Engineer: The target is estradiol 17-beta-dehydrogenase 8, possibly a single domain of it: MALDTFKGQVALVTGGGGGIGRAICLQLARDGARVLVTDLNLEAARETLRLMAGPANHLALPMDVTQHSDVEGVIAAARDRFEAPPSLLVNCAGIADLGPFLSITKARLDKMMDVNLKGTFIVTQAVIRALLEGTQGEGEGEGEGEGRGSVVNISSMAGKAGFPDHSHYVATKGGVIALTKSCAADMAK

The starting minibinder is: RVLNVYEFEITVTLDDDDDKITVTIFLARSPKVVIYFVDISISGDDDDDDDDVSEEIFEDVLRIALARVPDDEFHAELRRQVEEVLARR

This is the structural model for those sequences.
Amino acid sequence: MALDTFKGQVALVTGGGGGIGRAICLQLARDGARVLVTDLNLEAARETLRLMAGPANHLALPMDVTQHSDVEGVIAAARDRFEAPPSLLVNCAGIADLGPFLSITKARLDKMMDVNLKGTFIVTQAVIRALLEGTQGEGEGEGEGEGRGSVVNISSMAGKAGFPDHSHYVATKGGVIALTKSCAADMAK
Amino acid sequence: RVLNVYEFEITVTLDDDDDKITVTIFLARSPKVVIYFVDISISGDDDDDDDDVSEEIFEDVLRIALARVPDDEFHAELRRQVEEVLARR
Repeated sequence: MALDTFKGQVALVTGGGGGIGRAICLQLARDGARVLVTDLNLEAARETLRLMAGPANHLALPMDVTQHSDVEGVIAAARDRFEAPPSLLVNCAGIADLGPFLSITKARLDKMMDVNLKGTFIVTQAVIRALLEGTQGEGEGEGEGEGRGSVVNISSMAGKAGFPDHSHYVATKGGVIALTKSCAADMAK
Repeated sequence: RVLNVYEFEITVTLDDDDDKITVTIFLARSPKVVIYFVDISISGDDDDDDDDVSEEIFEDVLRIALARVPDDEFHAELRRQVEEVLARR
């Protein structure tokens, strides 16, 4: 289904090299967005790009969501190629390394927190900052939330979530919810 | 100033009685940013078809979340789309 719903929007998808992130990239392309397909694994992002409608309208880039410099580099690439920062962010990068609560090591917990929570924070902050730098803050038209960016945080484990071995994952999910609330409150000021 | 934070939860029980799809969306709106947290859960002992159903539901939920549906219609539209996906299976 090609709907042009996102025509002209620049979208950044983290974790776009596979899974749900890949599916979102394909859908956004069908709906007219210009997509930055990012993943820690550049080859995976390139494979997603090859599958997308209108591959020439998109970019595949490596990005470690835990590294500020990678994120800033992707935003710079968006400005260079699309003459705009991303206005739609989909945070799909994540790790679902599950296991019984008493068996979760500190290292596994730390890694999941770094990628799922800290990475989401870093990318979201950078994108919102870039959007605000692009607006001069006048009463522009309102049409459909002009000047408004959208951030979608993904926590789906559909089809693979069966049992309660999710303690560290649930912790990152709660953290992302709290982050979402706090960010919205700050941006309302 | 207006701060709009909404939590939407829809659980749809499949005909199998033991299978449930729960979609939880946490929508936070501000003048400059709309933020969604989307979680889709399937419970049950089904095969690969559950993964396909989740992907379809997720795509529809994302479309609704980004289409600027008015807040007072968001829950109803979300439920309608989830039920439509389930009806096609």

Analyst: All structures and binding changes discussed here are computed predictions, not experimental observations.

Engineer: Does changing the binder by V5A/Y36L/F37D leave it binding better or worse than the start?

Analyst: Far worse, by prediction, so the start remains our reference, the best design so far. In the binder's third strand, Y36 makes backbone hydrogen bonds with target V151 and N153, and F37 lies against target K173, V176 and I177. Binder V5 only grazes target K181. The variant cannot be placed reliably. Burying a charge at 37 may be costly, but no change is isolated.

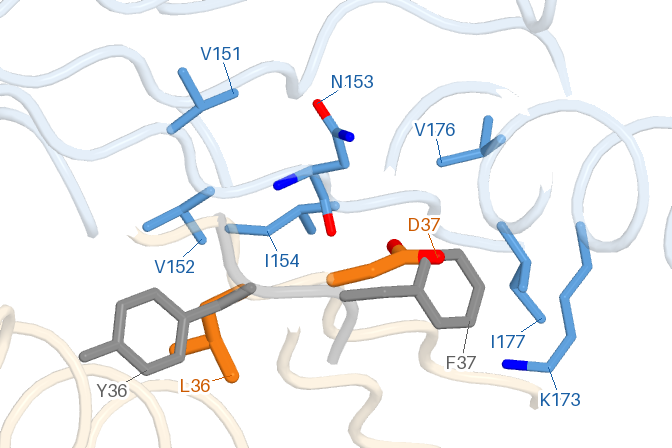
F37D and Y36L near target V151, N153, K173 and I177, with old side chains gray, new ones orange and target residues blue. Here and below, any dashes link polar atoms that lie close in one sampled model; the description keeps to bonds found in a majority of the models.

Engineer: What verdict would you give V34Y/D39E/I40S?

Analyst: Unfavourable; predicted binding goes down. All three sit in the third strand, where V34 pairs with the backbone of target G149 and V151, D39 forms a salt bridge with target K173, and I40 brushes target M157. With no dependable pose for the variant, the cause is unclear.

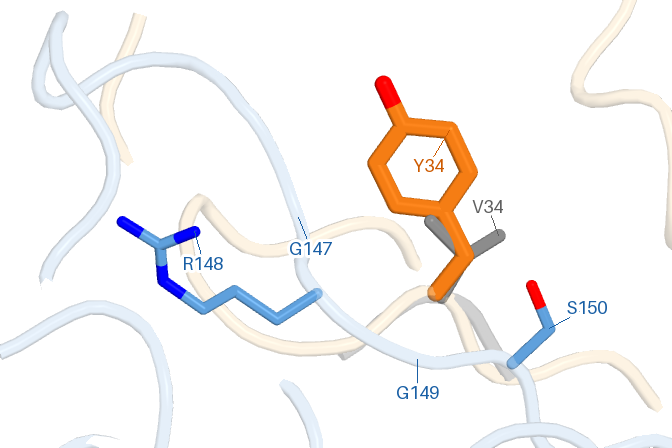
V34Y beside target G147, R148, G149 and S150.

Engineer: Is V38I/E59F/V85A expected to keep, gain or lose binding?

Analyst: It is predicted to keep it, and the reference stays. Binder residue 38 switches backbone partners from target N153 and S155 to V151 and N153, suggesting that the strand slides. In the first helix, F59 rests on target I24 and Q27, where glutamate made little contact. Position 85, in the second helix, has no lasting contact either way.

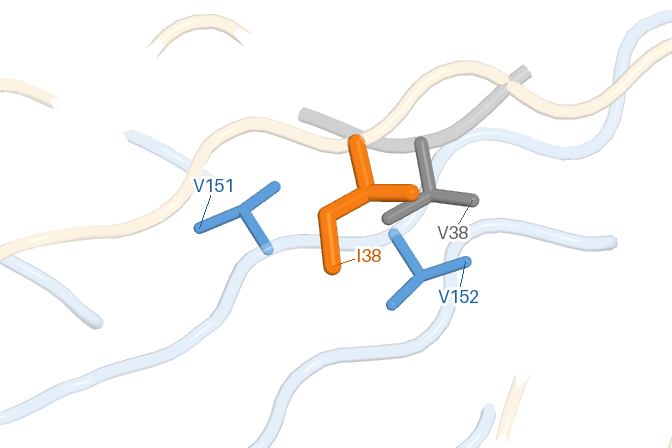
V38I near target V151 and V152, with the old binder laid onto the new pose.

Engineer: Tell me whether F26V/V34T/I35V binds better or worse than the reference.

Analyst: Better, in the prediction, and it becomes the reference. In the second strand, V26 keeps target K181 but gives up I177. In the third, T34 retains valine's backbone bonds, and V35 adds target A184 to V151, T180 and C183. Binder I40 also gains backbone bonds to target S155 and M157. Smaller side chains may let the sheet settle closer, though the credit belongs to the set.

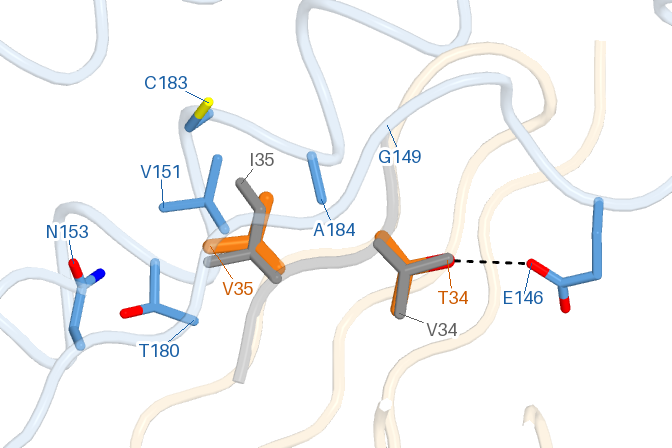
I35V and V34T among target G149, V151, T180, C183 and A184.

Engineer: What is your verdict on P31L/Y36F/R63M?

Analyst: Strongly unfavourable; modelled binding drops sharply. In the reference, loop residue P31 touches target A188, strand residue Y36 covers target V152, and helix residue R63 hydrogen-bonds to target Q27. The changes remove a rigid ring, a hydroxyl and a charge. The variant has no trustworthy placement to show which matters.

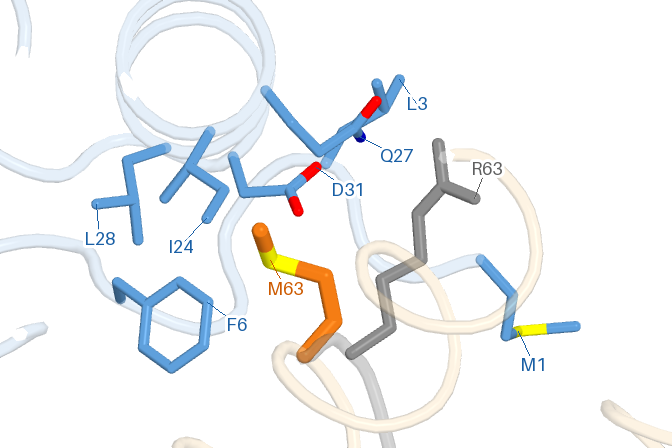
R63M near target F6, Q27, L28 and D31.

Engineer: Should V26Y/V33T/I40L keep, gain or lose binding?

Analyst: It is expected to lose binding. On the binder's strands, V26 meets target K181, V33 sits against target I128 and M187, and I40 bonds through its backbone. Tyrosine might crowd its site, or threonine might suit those greasy neighbours poorly, but the variant's pose is too uncertain to tell.

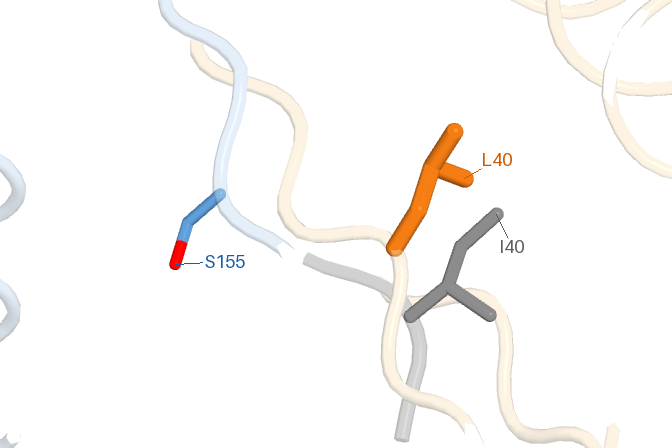
I40L beside target S155, with the variant laid onto the earlier design's pose.

Engineer: With F37H alone, does the binder hold the target better or worse than the reference does?

Analyst: Better, as computed, and it is carried forward. Histidine keeps phenylalanine's contacts with target S155, K173, V176, I177 and T180, and adds a hydrogen bond to S155. This partly polar site seems to prefer a ring that can also hydrogen-bond, even though binder I40 loses its backbone bond to target M157.

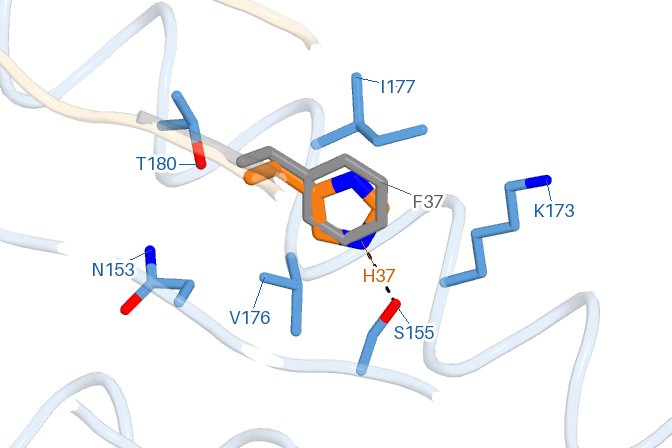
F37H among target S155, K173, V176, I177 and T180.

Engineer: How would you judge D46P?

Analyst: Very unfavourable; predicted binding falls a long way. D46 sits in a binder loop and only skims target G159 and K160, so contacts don't explain this. No reliable pose emerges with proline, which restricts the backbone and may distort the loop following the third strand.

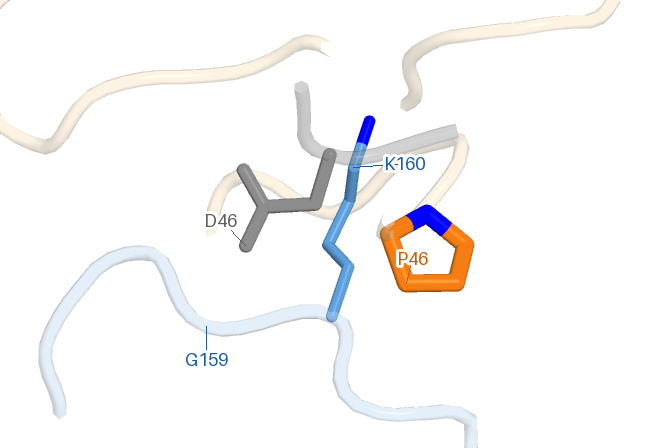
D46P near target G159 and K160, with the variant laid onto the earlier design's pose.

Engineer: Would you expect T34V to keep, gain or lose binding?

Analyst: It is predicted to lose a great deal. The backbone bonds to target G149 and V151 survive, but binder K32 loses target M187 and K189, and binder V35 loses target A184. Valine is about threonine's size, so the hydroxyl may help seat this end of the strand. This reversal shows that T34 matters in the current reference, although its own contacts don't reveal why.

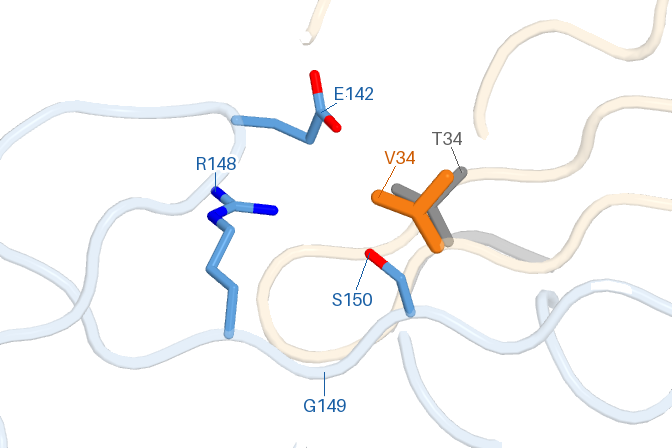
T34V near target E142, R148, G149 and S150.

Engineer: Does R1G/V2G/E59A bind better or worse than the reference?

Analyst: Better, by prediction, making this the reference. At the binder's tip, G1 largely releases target A188, which position 2 hardly reaches before or after. A59 still touches target Q27 but loses glutamate's salt bridge to target R30. Meanwhile, binder H37 gains target N153 and binder L62 gains target V90. The helix may settle differently, but I cannot single out one change.

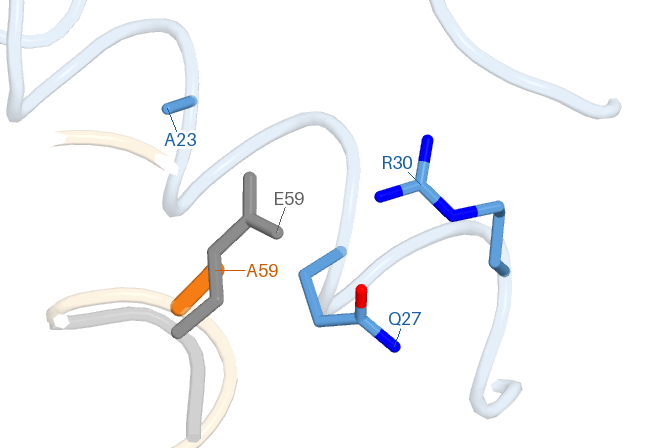
E59A beside target A23, Q27 and R30.

Engineer: What verdict does R29K/L62V/L66F get?

Analyst: Favourable; computed binding goes up, and all three are kept. In the first helix, L66 reached target F6 and L88, while F66 also reaches L28, V90, S150 and V152. Shrinking binder residue 62 keeps target I24 and vacates L28, V90 and V152. The pair looks complementary, with valine making room for a ring that fills the hydrophobic pocket. Strand position 29 stays peripheral.

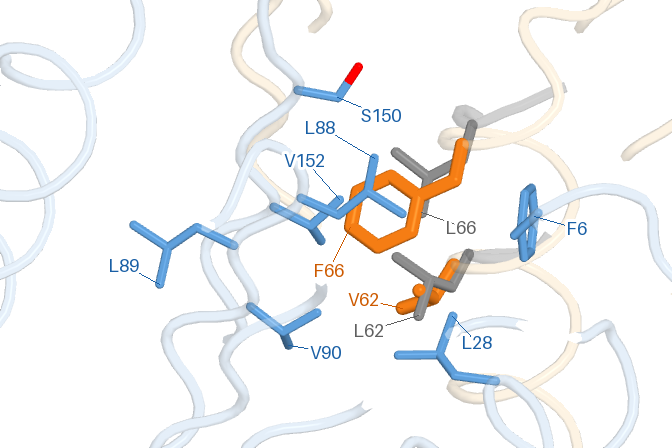
L66F and L62V among target F6, L28, L88, V90 and V152.

Engineer: Is V38I/S41P/E77F likely to keep, gain or lose binding?

Analyst: Likely to lose it, by prediction. I38 preserves valine's contact with target V152 and its backbone bonds, position 41 still just brushes target M157, and F77 in the second helix now leans on target M1. These contacts don't account for the loss. Proline may strain the strand, but it isn't tested alone.

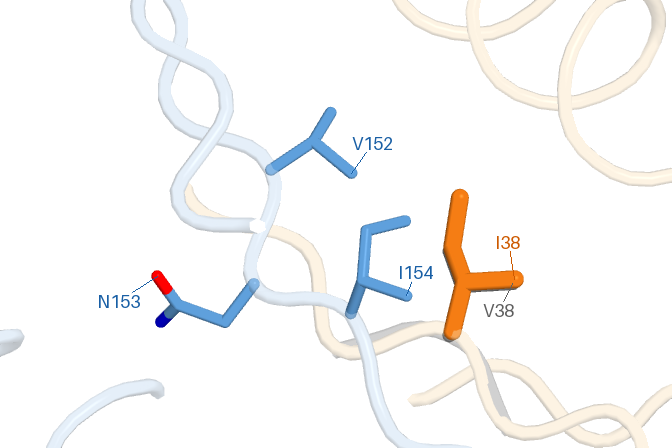
V38I beside target V152, N153 and I154.

Engineer: Tell me whether V5Q/F58V/I64V does better or worse than the reference.

Analyst: Neither; predicted binding looks about equal, and the reference stands. In the first helix, V58 keeps target I20 but loses I154 and S156, while V64 lets go of target M1. In the first strand, Q5 picks up target K181, and elsewhere binder A59 gains target I24. Gains may offset losses.

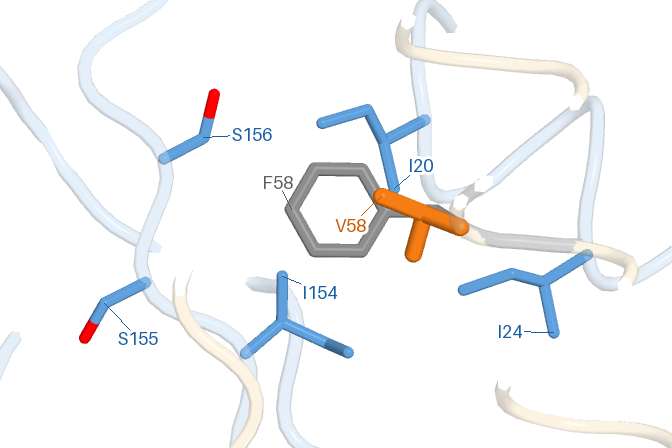
F58V near target I20, I24, I154 and S156.

Engineer: What do you make of V33T/F58N/F66P?

Analyst: Highly unfavourable; modelled binding falls steeply. Of the pocket that binder F66 filled, proline touches only target F6, and it probably disturbs the helix too. N58 loses target I154 but hydrogen-bonds to S156, and T33 still meets target I128 and M187. The emptied pocket is a plausible cause, though the other changes may contribute.

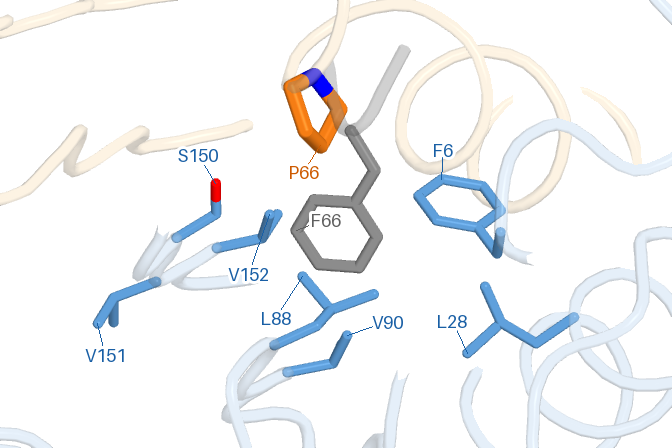
F66P among target F6, L28, L88, V90 and V152.

Engineer: Would D39S/F58Q/R68T keep, gain or lose binding?

Analyst: It is expected to lose binding. S39 cannot form aspartate's salt bridge with target K173, Q58 retains only target I20, and loop residue 68 loses its faint contact around target R148. Valine at 58 shed the same contacts in a neutral step, so I suspect the missing salt bridge or glutamine's polarity more than lost bulk.

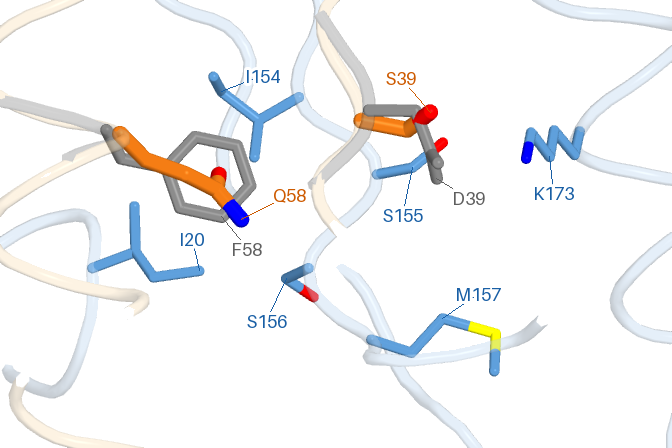
F58Q and D39S near target I20, I154, S155, S156 and K173.

Engineer: Does the S41E variant bind better or worse than the reference?

Analyst: Neither; computed binding is about level, so serine stays. It barely reached target M157, whereas glutamate forms a salt bridge with target K173. That lysine already pairs with binder D39, so another acid may gain little once the cost of shedding its water is paid.

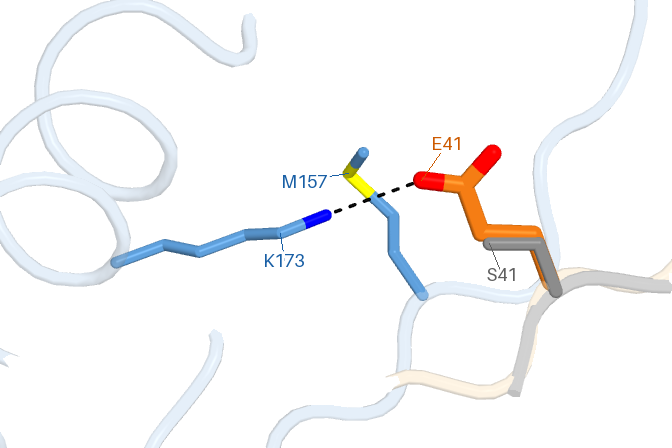
S41E beside target M157 and K173.

Engineer: What verdict would you give P31A/S41Y/A59F?

Analyst: Unfavourable by a wide margin; predicted binding drops. A31 swaps proline's contact with target A188 for a backbone bond to G147, Y41 rests on target M157, and F59 touches target Q27 as alanine did. Binder K32, V33 and H37 lose target M187, G149 and N153 respectively, hinting at a displaced strand. Phenylalanine at 59 appeared in an earlier neutral step, so its bulk is not a sure explanation.

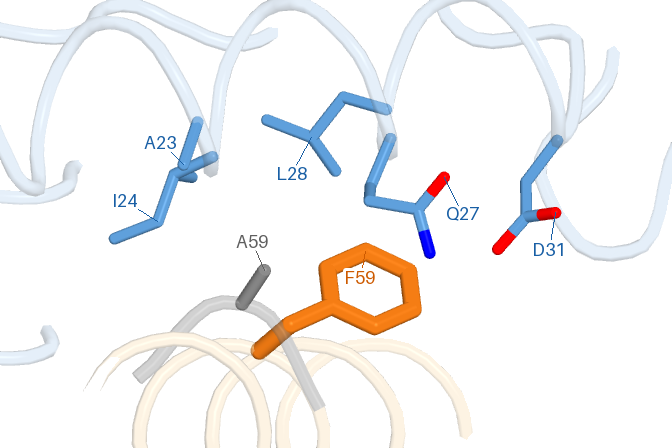
A59F near target A23, I24, Q27 and L28.

Engineer: Is P31S/I40L/R68H expected to keep, gain or lose binding?

Analyst: It is predicted to keep it, and the reference is unchanged. L40 makes the same backbone bonds as isoleucine to target S155, S156 and M157, which may explain the tolerance. S31 gives up target A188, and position 68 remains marginal.

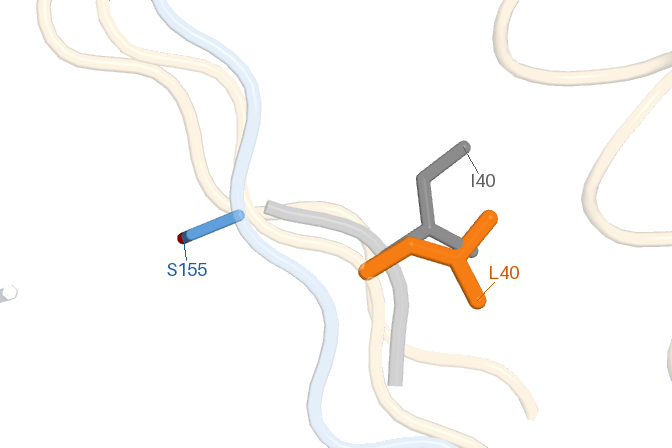
I40L beside target S155.

Engineer: Which design is best overall?

Analyst: The one carrying R1G/V2G/F26V/R29K/V34T/I35V/F37H/E59A/L62V/L66F. It has a confidently modelled interface and is predicted to bind far better than the start: GGLNVYEFEITVTLDDDDDKITVTIVLAKSPKVTVYHVDISISGDDDDDDDDVSEEIFADVVRIAFARVPDDEFHAELRRQVEEVLARR

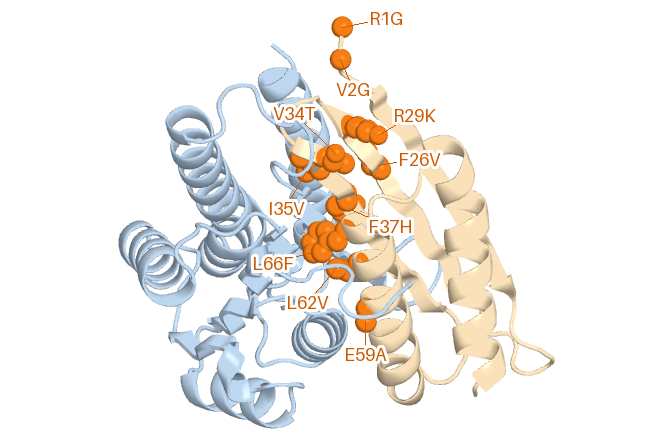
The final complex, with the target pale blue, the binder pale orange and side chains that differ from the start as orange spheres.

Engineer: What does this target want from a binder?

Analyst: The predictions favour an edge strand whose residues 34, 36, 38 and 40 pair with the target's backbone from G149 to M157. Single changes support threonine over valine at 34, and histidine over phenylalanine at 37, where the ring both packs and hydrogen-bonds to target S155.

Evidence from combined changes is less direct. It favours compact hydrophobic side chains at binder 26, 33 and 35, and aspartate at 39 facing target K173. On the binder's helix, it favours an aromatic ring at 66 beside a small residue at 62, filling the pocket around target L28, V90 and V152, plus a nonpolar residue at 58 against target I20.

The predictions argue against proline at binder 46 and, less certainly, against proline at 41 or 66, aspartate at 37 and polar replacements at 33 or 58. An extra salt bridge, as at 41, need not improve predicted binding.